# Side-chain substitutions in a minibinder against a MarR family regulator

The target was a MarR family transcriptional regulator from the Terrabacteria group.

Target sequence: MDARVAEFITKHAQNLIGLDVALFFQANPQTFDTAEGLARRTHRDVDQVRLALERLAEGRVLDVFSRSEGRYQCYALARDPAAWDLLCSLSEAYVDDLDSRKQIVRLLMRRRREDGPNQPVTDGPDGSSN

Starting binder sequence: MKDDERIKKFLNKFDLTPEERRVISTLLKVALNFVESGKPISVEEALELAREYLESFVSDEDREKIFNLFKKLVEKFMKLLEQ

All structures and binding effects described here were predicted by computation, and none should be read as an experimental finding.

## 1. Glutamate in place of Lys39

Binder Lys39, in the loop after helix 2, formed a salt bridge with target Glu36. With glutamate in its place, the binder was expected to bind less tightly, and the starting design remained the parent sequence. No reliable bound pose emerged. In this starting arrangement, the substitution probably turned an attraction into a repulsion between two carboxylates.

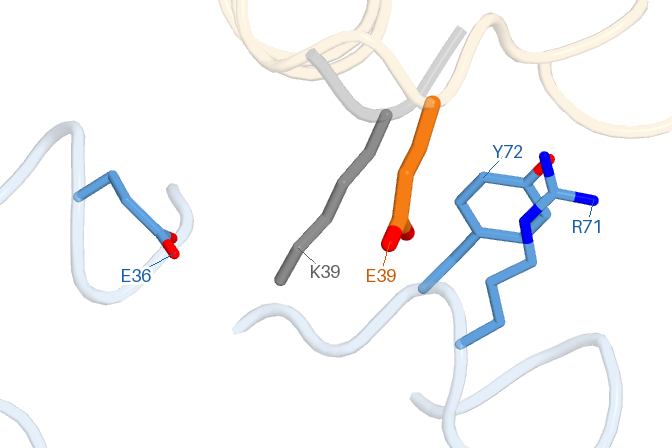
Glutamate in place of binder Lys39, with the old side chain gray, the new one orange, and target Glu36, Arg71 and Tyr72 blue. The close-ups each come from a single predicted structure, whose polar contacts are dashed; the description keeps to bonds found in a majority of the models.

## 2. Glutamine in place of Asn33 and methionine in place of Lys39

Binder Asn33, on helix 2, hydrogen-bonded to target Asp33 and Arg40, while Lys39 paired with target Glu36. The sequence containing both substitutions was predicted to bind more loosely and was set aside. Its placement on the target was uncertain. A longer amide may have missed its partners, and methionine cannot form a salt bridge, but the two effects could not be separated.

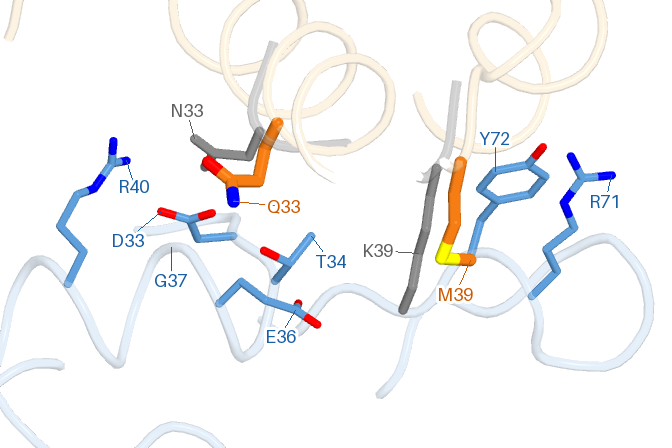
Glutamine and methionine at binder positions 33 and 39, with target Asp33, Glu36 and Arg40.

## 3. Tryptophan in place of Lys39 and tyrosine in place of Ser56

This variant changed the same loop lysine along with binder Ser56, on helix 3, which touched target Phe65 and Arg79 and made a backbone hydrogen bond to the latter. The pair was predicted to reduce affinity and was not kept. The complex could not be modelled with confidence, so lost charge pairing and crowding by either ring remained only possibilities.

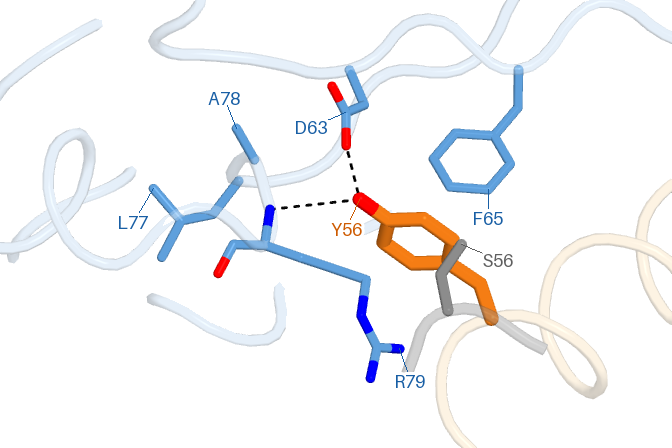
Tyrosine in place of binder Ser56, with target Phe65, Leu77 and Arg79.

## 4. Isoleucine in place of Tyr53

Binder Tyr53, on helix 3, lay against target Phe32. Owing to the isoleucine, the complex was predicted to weaken, and the parent sequence stood. No dependable pose was found. A shorter, branched side chain plausibly could not reproduce the broad contact of an aromatic ring.

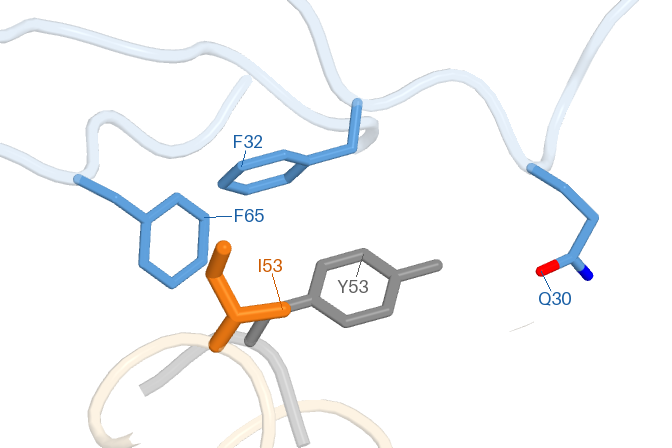
Isoleucine in place of binder Tyr53, with target Gln30, Phe32 and Phe65.

## 5. Tryptophan in place of Phe34

Binder Phe34, on helix 2, rested on target Thr34, Tyr72 and Cys74. Tryptophan here raised the predicted affinity, and the variant became the parent sequence. The indole kept those contacts and also reached target Gln73, while binder Leu49 exchanged its contact with target Arg67 for one with Phe32. The larger ring probably covered this stretch of target strand more completely.

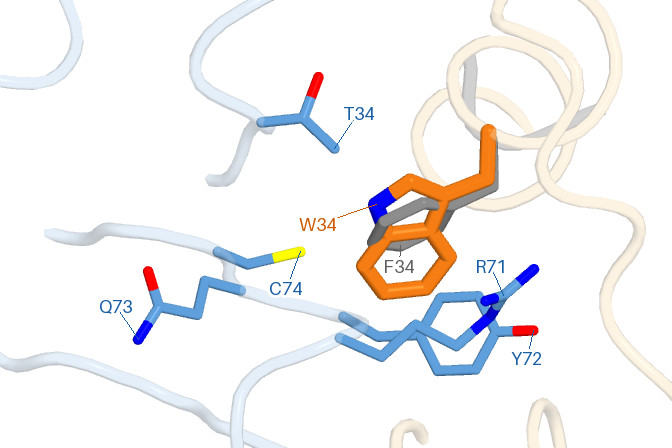
Tryptophan in place of binder Phe34, with target Thr34, Tyr72, Gln73 and Cys74.

## 6. Alanine in place of Asn33

The side chain of binder Asn33 linked helix 2 to target Asp33 and Arg40. The alanine variant underperformed the parent sequence in the prediction and was dropped. It had no well-defined binding mode. An amide can both donate and accept hydrogen bonds, whereas a methyl group does neither, which probably explains the loss.

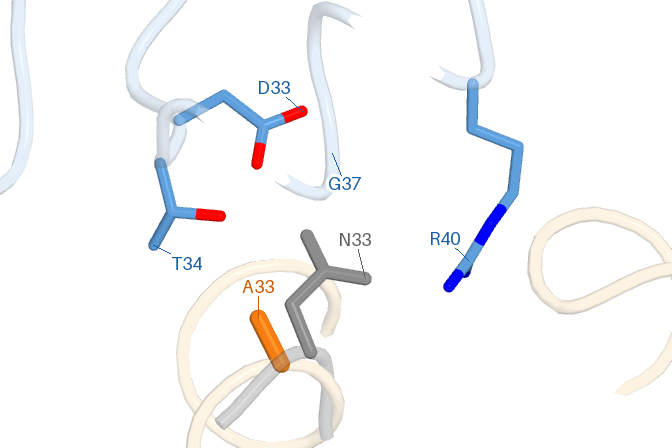
Alanine in place of binder Asn33, with target Asp33, Gly37 and Arg40.

## 7. Proline in place of Val30

Binder Val30, within helix 2, contacted target Phe32 and Cys74. With proline there, the binder was expected to bind far more tightly, and this variant became the parent sequence.

Proline touched the same residues, but the surrounding contacts shifted. Binder Tyr53 reached target Ala76, Leu49 returned from target Phe32 to Arg67, and Phe57 left target Phe65. Proline lacks a backbone amide hydrogen and usually disturbs helices. Here its compact ring, or a small bend in the helix, may have seated the binder better, although the contacts alone did not explain so large a gain.

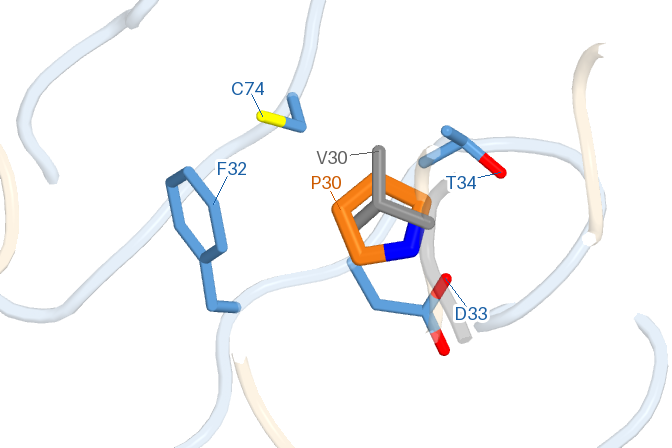
Proline in place of binder Val30, with target Phe32 and Cys74.

## 8. Leucine in place of Asp4 and arginine in place of Glu45

Binder Asp4, on helix 1, formed a salt bridge with target Arg41. Glu45, on helix 3, hydrogen-bonded to target Ser68 and lay against Tyr72. The sequence containing both substitutions was predicted to bind far more loosely and was discarded.

Leucine only grazed Arg41, and arginine kept the Tyr72 contact but not the hydrogen bond. Binder Glu48 lost its salt bridge to target Arg67, and packing by binder Trp34 and Ile41 diminished. Binder Lys39 paired with target Glu36 but also approached the like-charged target Arg50. Removing acids that faced an arginine-rich surface was a likely cause, though neither substitution was isolated.

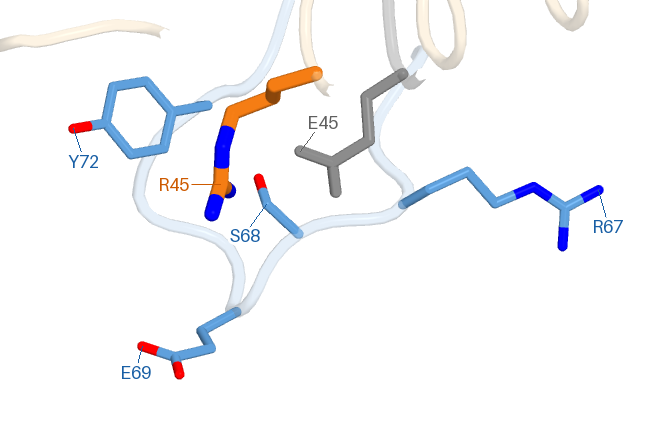
Arginine in place of binder Glu45, with target Arg67, Ser68 and Tyr72.

## 9. Glutamine in place of Asp4 and leucine in place of Glu36

Binder Asp4 paired with target Arg41, whereas the binder's own Glu36, on helix 2, scarcely met target Arg40. The double substitution was classed as affinity-reducing in the prediction and was not retained. Leucine settled against Arg40 and some packing was gained elsewhere, but glutamine hardly reached Arg41. Binder Tyr53 also lost target Ala76 and a hydrogen bond to the backbone of target Gln30. These polar losses may have outweighed the added packing.

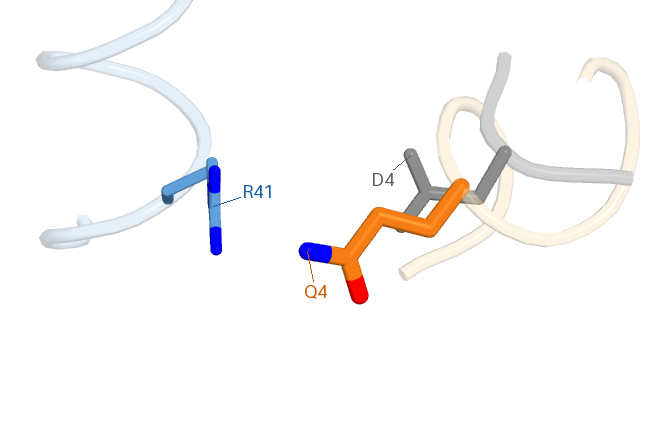
Glutamine in place of binder Asp4, with target Arg41.

## 10. Valine in place of Leu27

Binder Leu27, on helix 2, packed against target Phe32. Owing to the valine, the modelled complex weakened greatly, and the parent sequence was kept. Valine still touched Phe32, but binder Tyr53 lost its contacts with target Gln30 and Ala76. Leucine's extra reach may therefore have supported the whole cluster around Phe32.

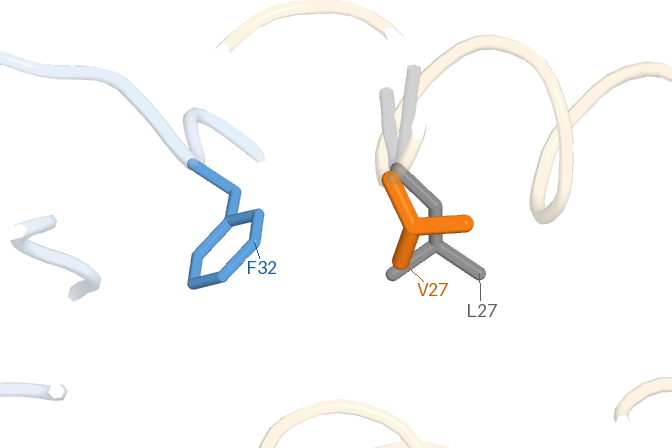
Valine in place of binder Leu27, with target Phe32.

## 11. Aspartate in place of Glu52

Binder Glu52, on helix 3, lay on target Phe65 and formed a salt bridge with Arg67. Aspartate lowered the predicted affinity and was not adopted. Both interactions survived, although binder Tyr53 lost target Ala76. The shorter acid may have kept its bridge at some cost to the position of the helix.

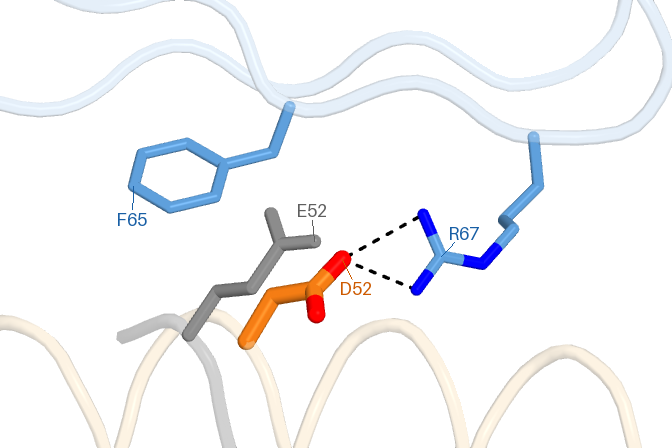
Aspartate in place of binder Glu52, with target Phe65 and Arg67.

## 12. Arginine in place of Lys29 and lysine in place of Glu36

On binder helix 2, Lys29 lay against target Arg41 despite their shared charge, and Glu36 made only marginal contact with target Arg40. The variant outperformed the parent sequence in the prediction and replaced it.

Arginine stayed beside Arg41 and additionally contacted target Asp33, where its broad, positive guanidinium group may have been favorable. The new lysine sat near the like-charged Arg40, which offered no evident explanation. Neither substitution could be credited alone.

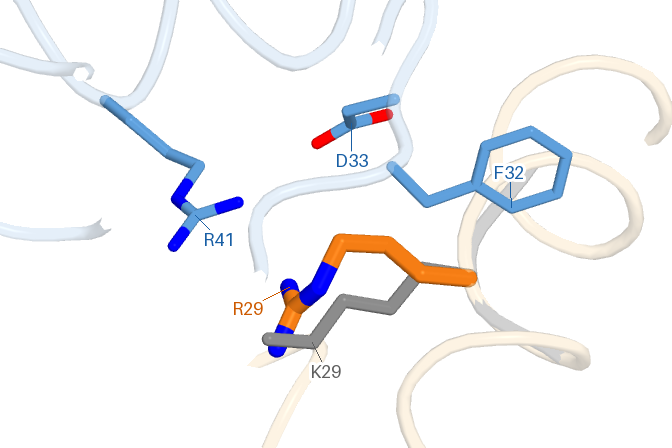
Arginine in place of binder Lys29, with target Phe32, Asp33 and Arg41.

## 13. Aspartate in place of Pro40

Binder Pro40, in the loop between helices 2 and 3, made a backbone hydrogen bond to target Tyr72. With aspartate there, the binder was expected to bind far less tightly, and the variant was set aside. The bond persisted, but binder Lys39 lost its packing with target Arg71, as did binder Glu45 with target Arg67. Proline's rigidity had probably held the loop in a suitable shape.

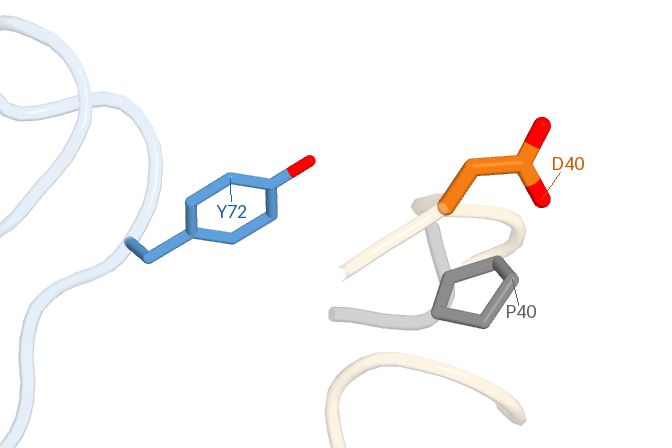
Aspartate in place of binder Pro40, with target Tyr72.

## 14. Serine in place of Pro30

Binder Pro30 sat against target Phe32 and Cys74. The sequence containing serine was predicted to bind far more loosely, so proline stayed. No credible pose was obtained. Together with the valine comparison, this suggested that smallness was not enough, and that the site favored proline's nonpolar ring or its backbone geometry.

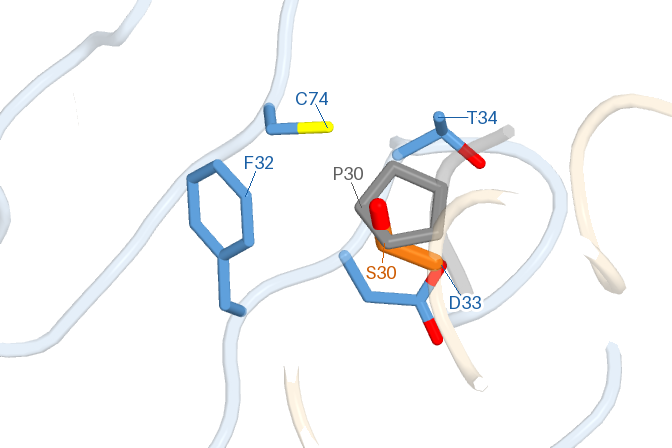
Serine in place of binder Pro30, with target Phe32 and Cys74.

## 15. Asparagine in place of Phe57

Binder Phe57, on helix 3, touched target Ala76. Asparagine was predicted to be roughly affinity-neutral, and the parent sequence was retained. The new side chain made no persistent target contact, while binder Tyr53 gained one with target Phe65. The phenylalanine had probably contributed little, or the tyrosine compensated.

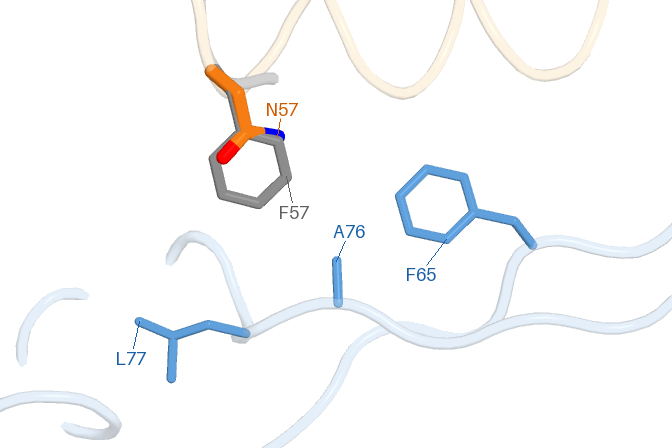
Asparagine in place of binder Phe57, with target Phe65 and Ala76.

## 16. Glutamate in place of Lys39 and phenylalanine in place of Tyr53

Binder Lys39 now lay along target Arg71 and Tyr72, hydrogen-bonding to the Arg71 backbone. Tyr53 contacted target Phe32 and Ala76 and bonded to the Gln30 backbone. Owing to the paired substitutions, the complex was predicted to weaken, and they were not kept.

Glutamate lost the lysine's contacts but made a backbone hydrogen bond to target Tyr72, which binder Glu45 no longer touched. Phenylalanine preserved the ring packing but, lacking a hydroxyl, lost the Gln30 bond. Either change could have contributed.

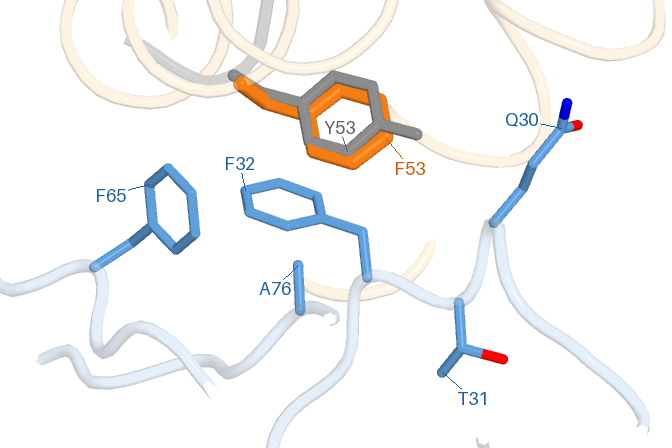
Phenylalanine in place of binder Tyr53, with target Gln30, Phe32 and Ala76.

## 17. Glutamate in place of both Lys39 and Asp60

Binder Lys39 contacted target Arg71 and Tyr72, while Asp60, on helix 4, had no lasting contact with the target. The two glutamates left the predicted affinity about unchanged, and the parent sequence stood.

Position 60 remained free of stable contacts, and the changes around target Tyr72 repeated those of the preceding variant. This pointed to the missing Tyr53 hydroxyl as the likelier cause of that variant's loss. Glutamate at position 39 was probably tolerated here, unlike in the starting design, because the lysine it replaced no longer paired with target Glu36.

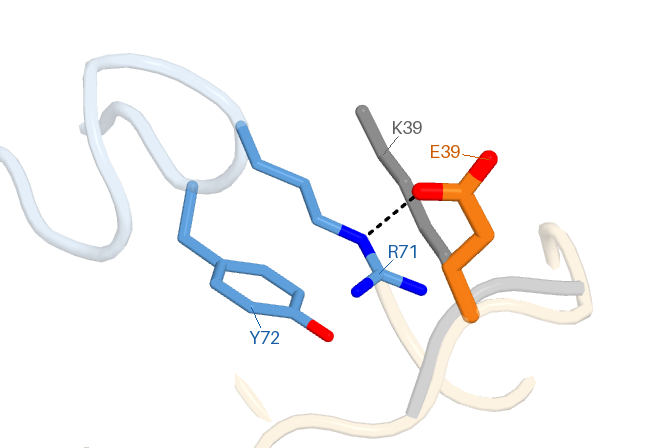
Glutamate in place of binder Lys39, with target Arg71 and Tyr72.

## The resulting design and the target's preferences

The best design was variant 12, which carried Arg29, Pro30, Trp34 and Lys36. It had a confidently modelled interface and was predicted to bind far better than the starting design.

Final binder sequence: MKDDERIKKFLNKFDLTPEERRVISTLLRPALNWVKSGKPISVEEALELAREYLESFVSDEDREKIFNLFKKLVEKFMKLLEQ

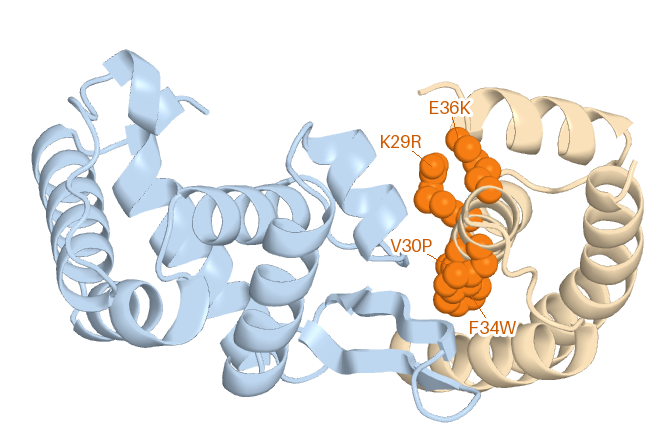
The final complex, with the target pale blue, the binder pale orange, and side chains that differ from the start as orange spheres.

The predictions favored close nonpolar packing around target Phe32 and Cys74, supplied by leucine at binder position 27, proline at 30 and tyrosine at 53, whose hydroxyl probably also mattered. Tryptophan at 34 suited the strand from target Tyr72 to Cys74, and proline at 40 appeared to brace the adjoining loop.

Around this center, the favored binder residues were asparagine at 33, for target Asp33 and Arg40, and a full-length glutamate at 52, for target Arg67. Keeping the acids at 4 and 45 also seemed preferable, and Arg29 with Lys36 was beneficial as a pair, although all four positions were tested only in combination. Positions 57 and 60 appeared tolerant, as did 39 in the later parent sequence.

The predictions argued against shortening the side chains at binder positions 27, 33, 52 and 53, or replacing either proline with a polar residue. Even substitutions that kept their own contacts could be costly when neighboring contacts were lost.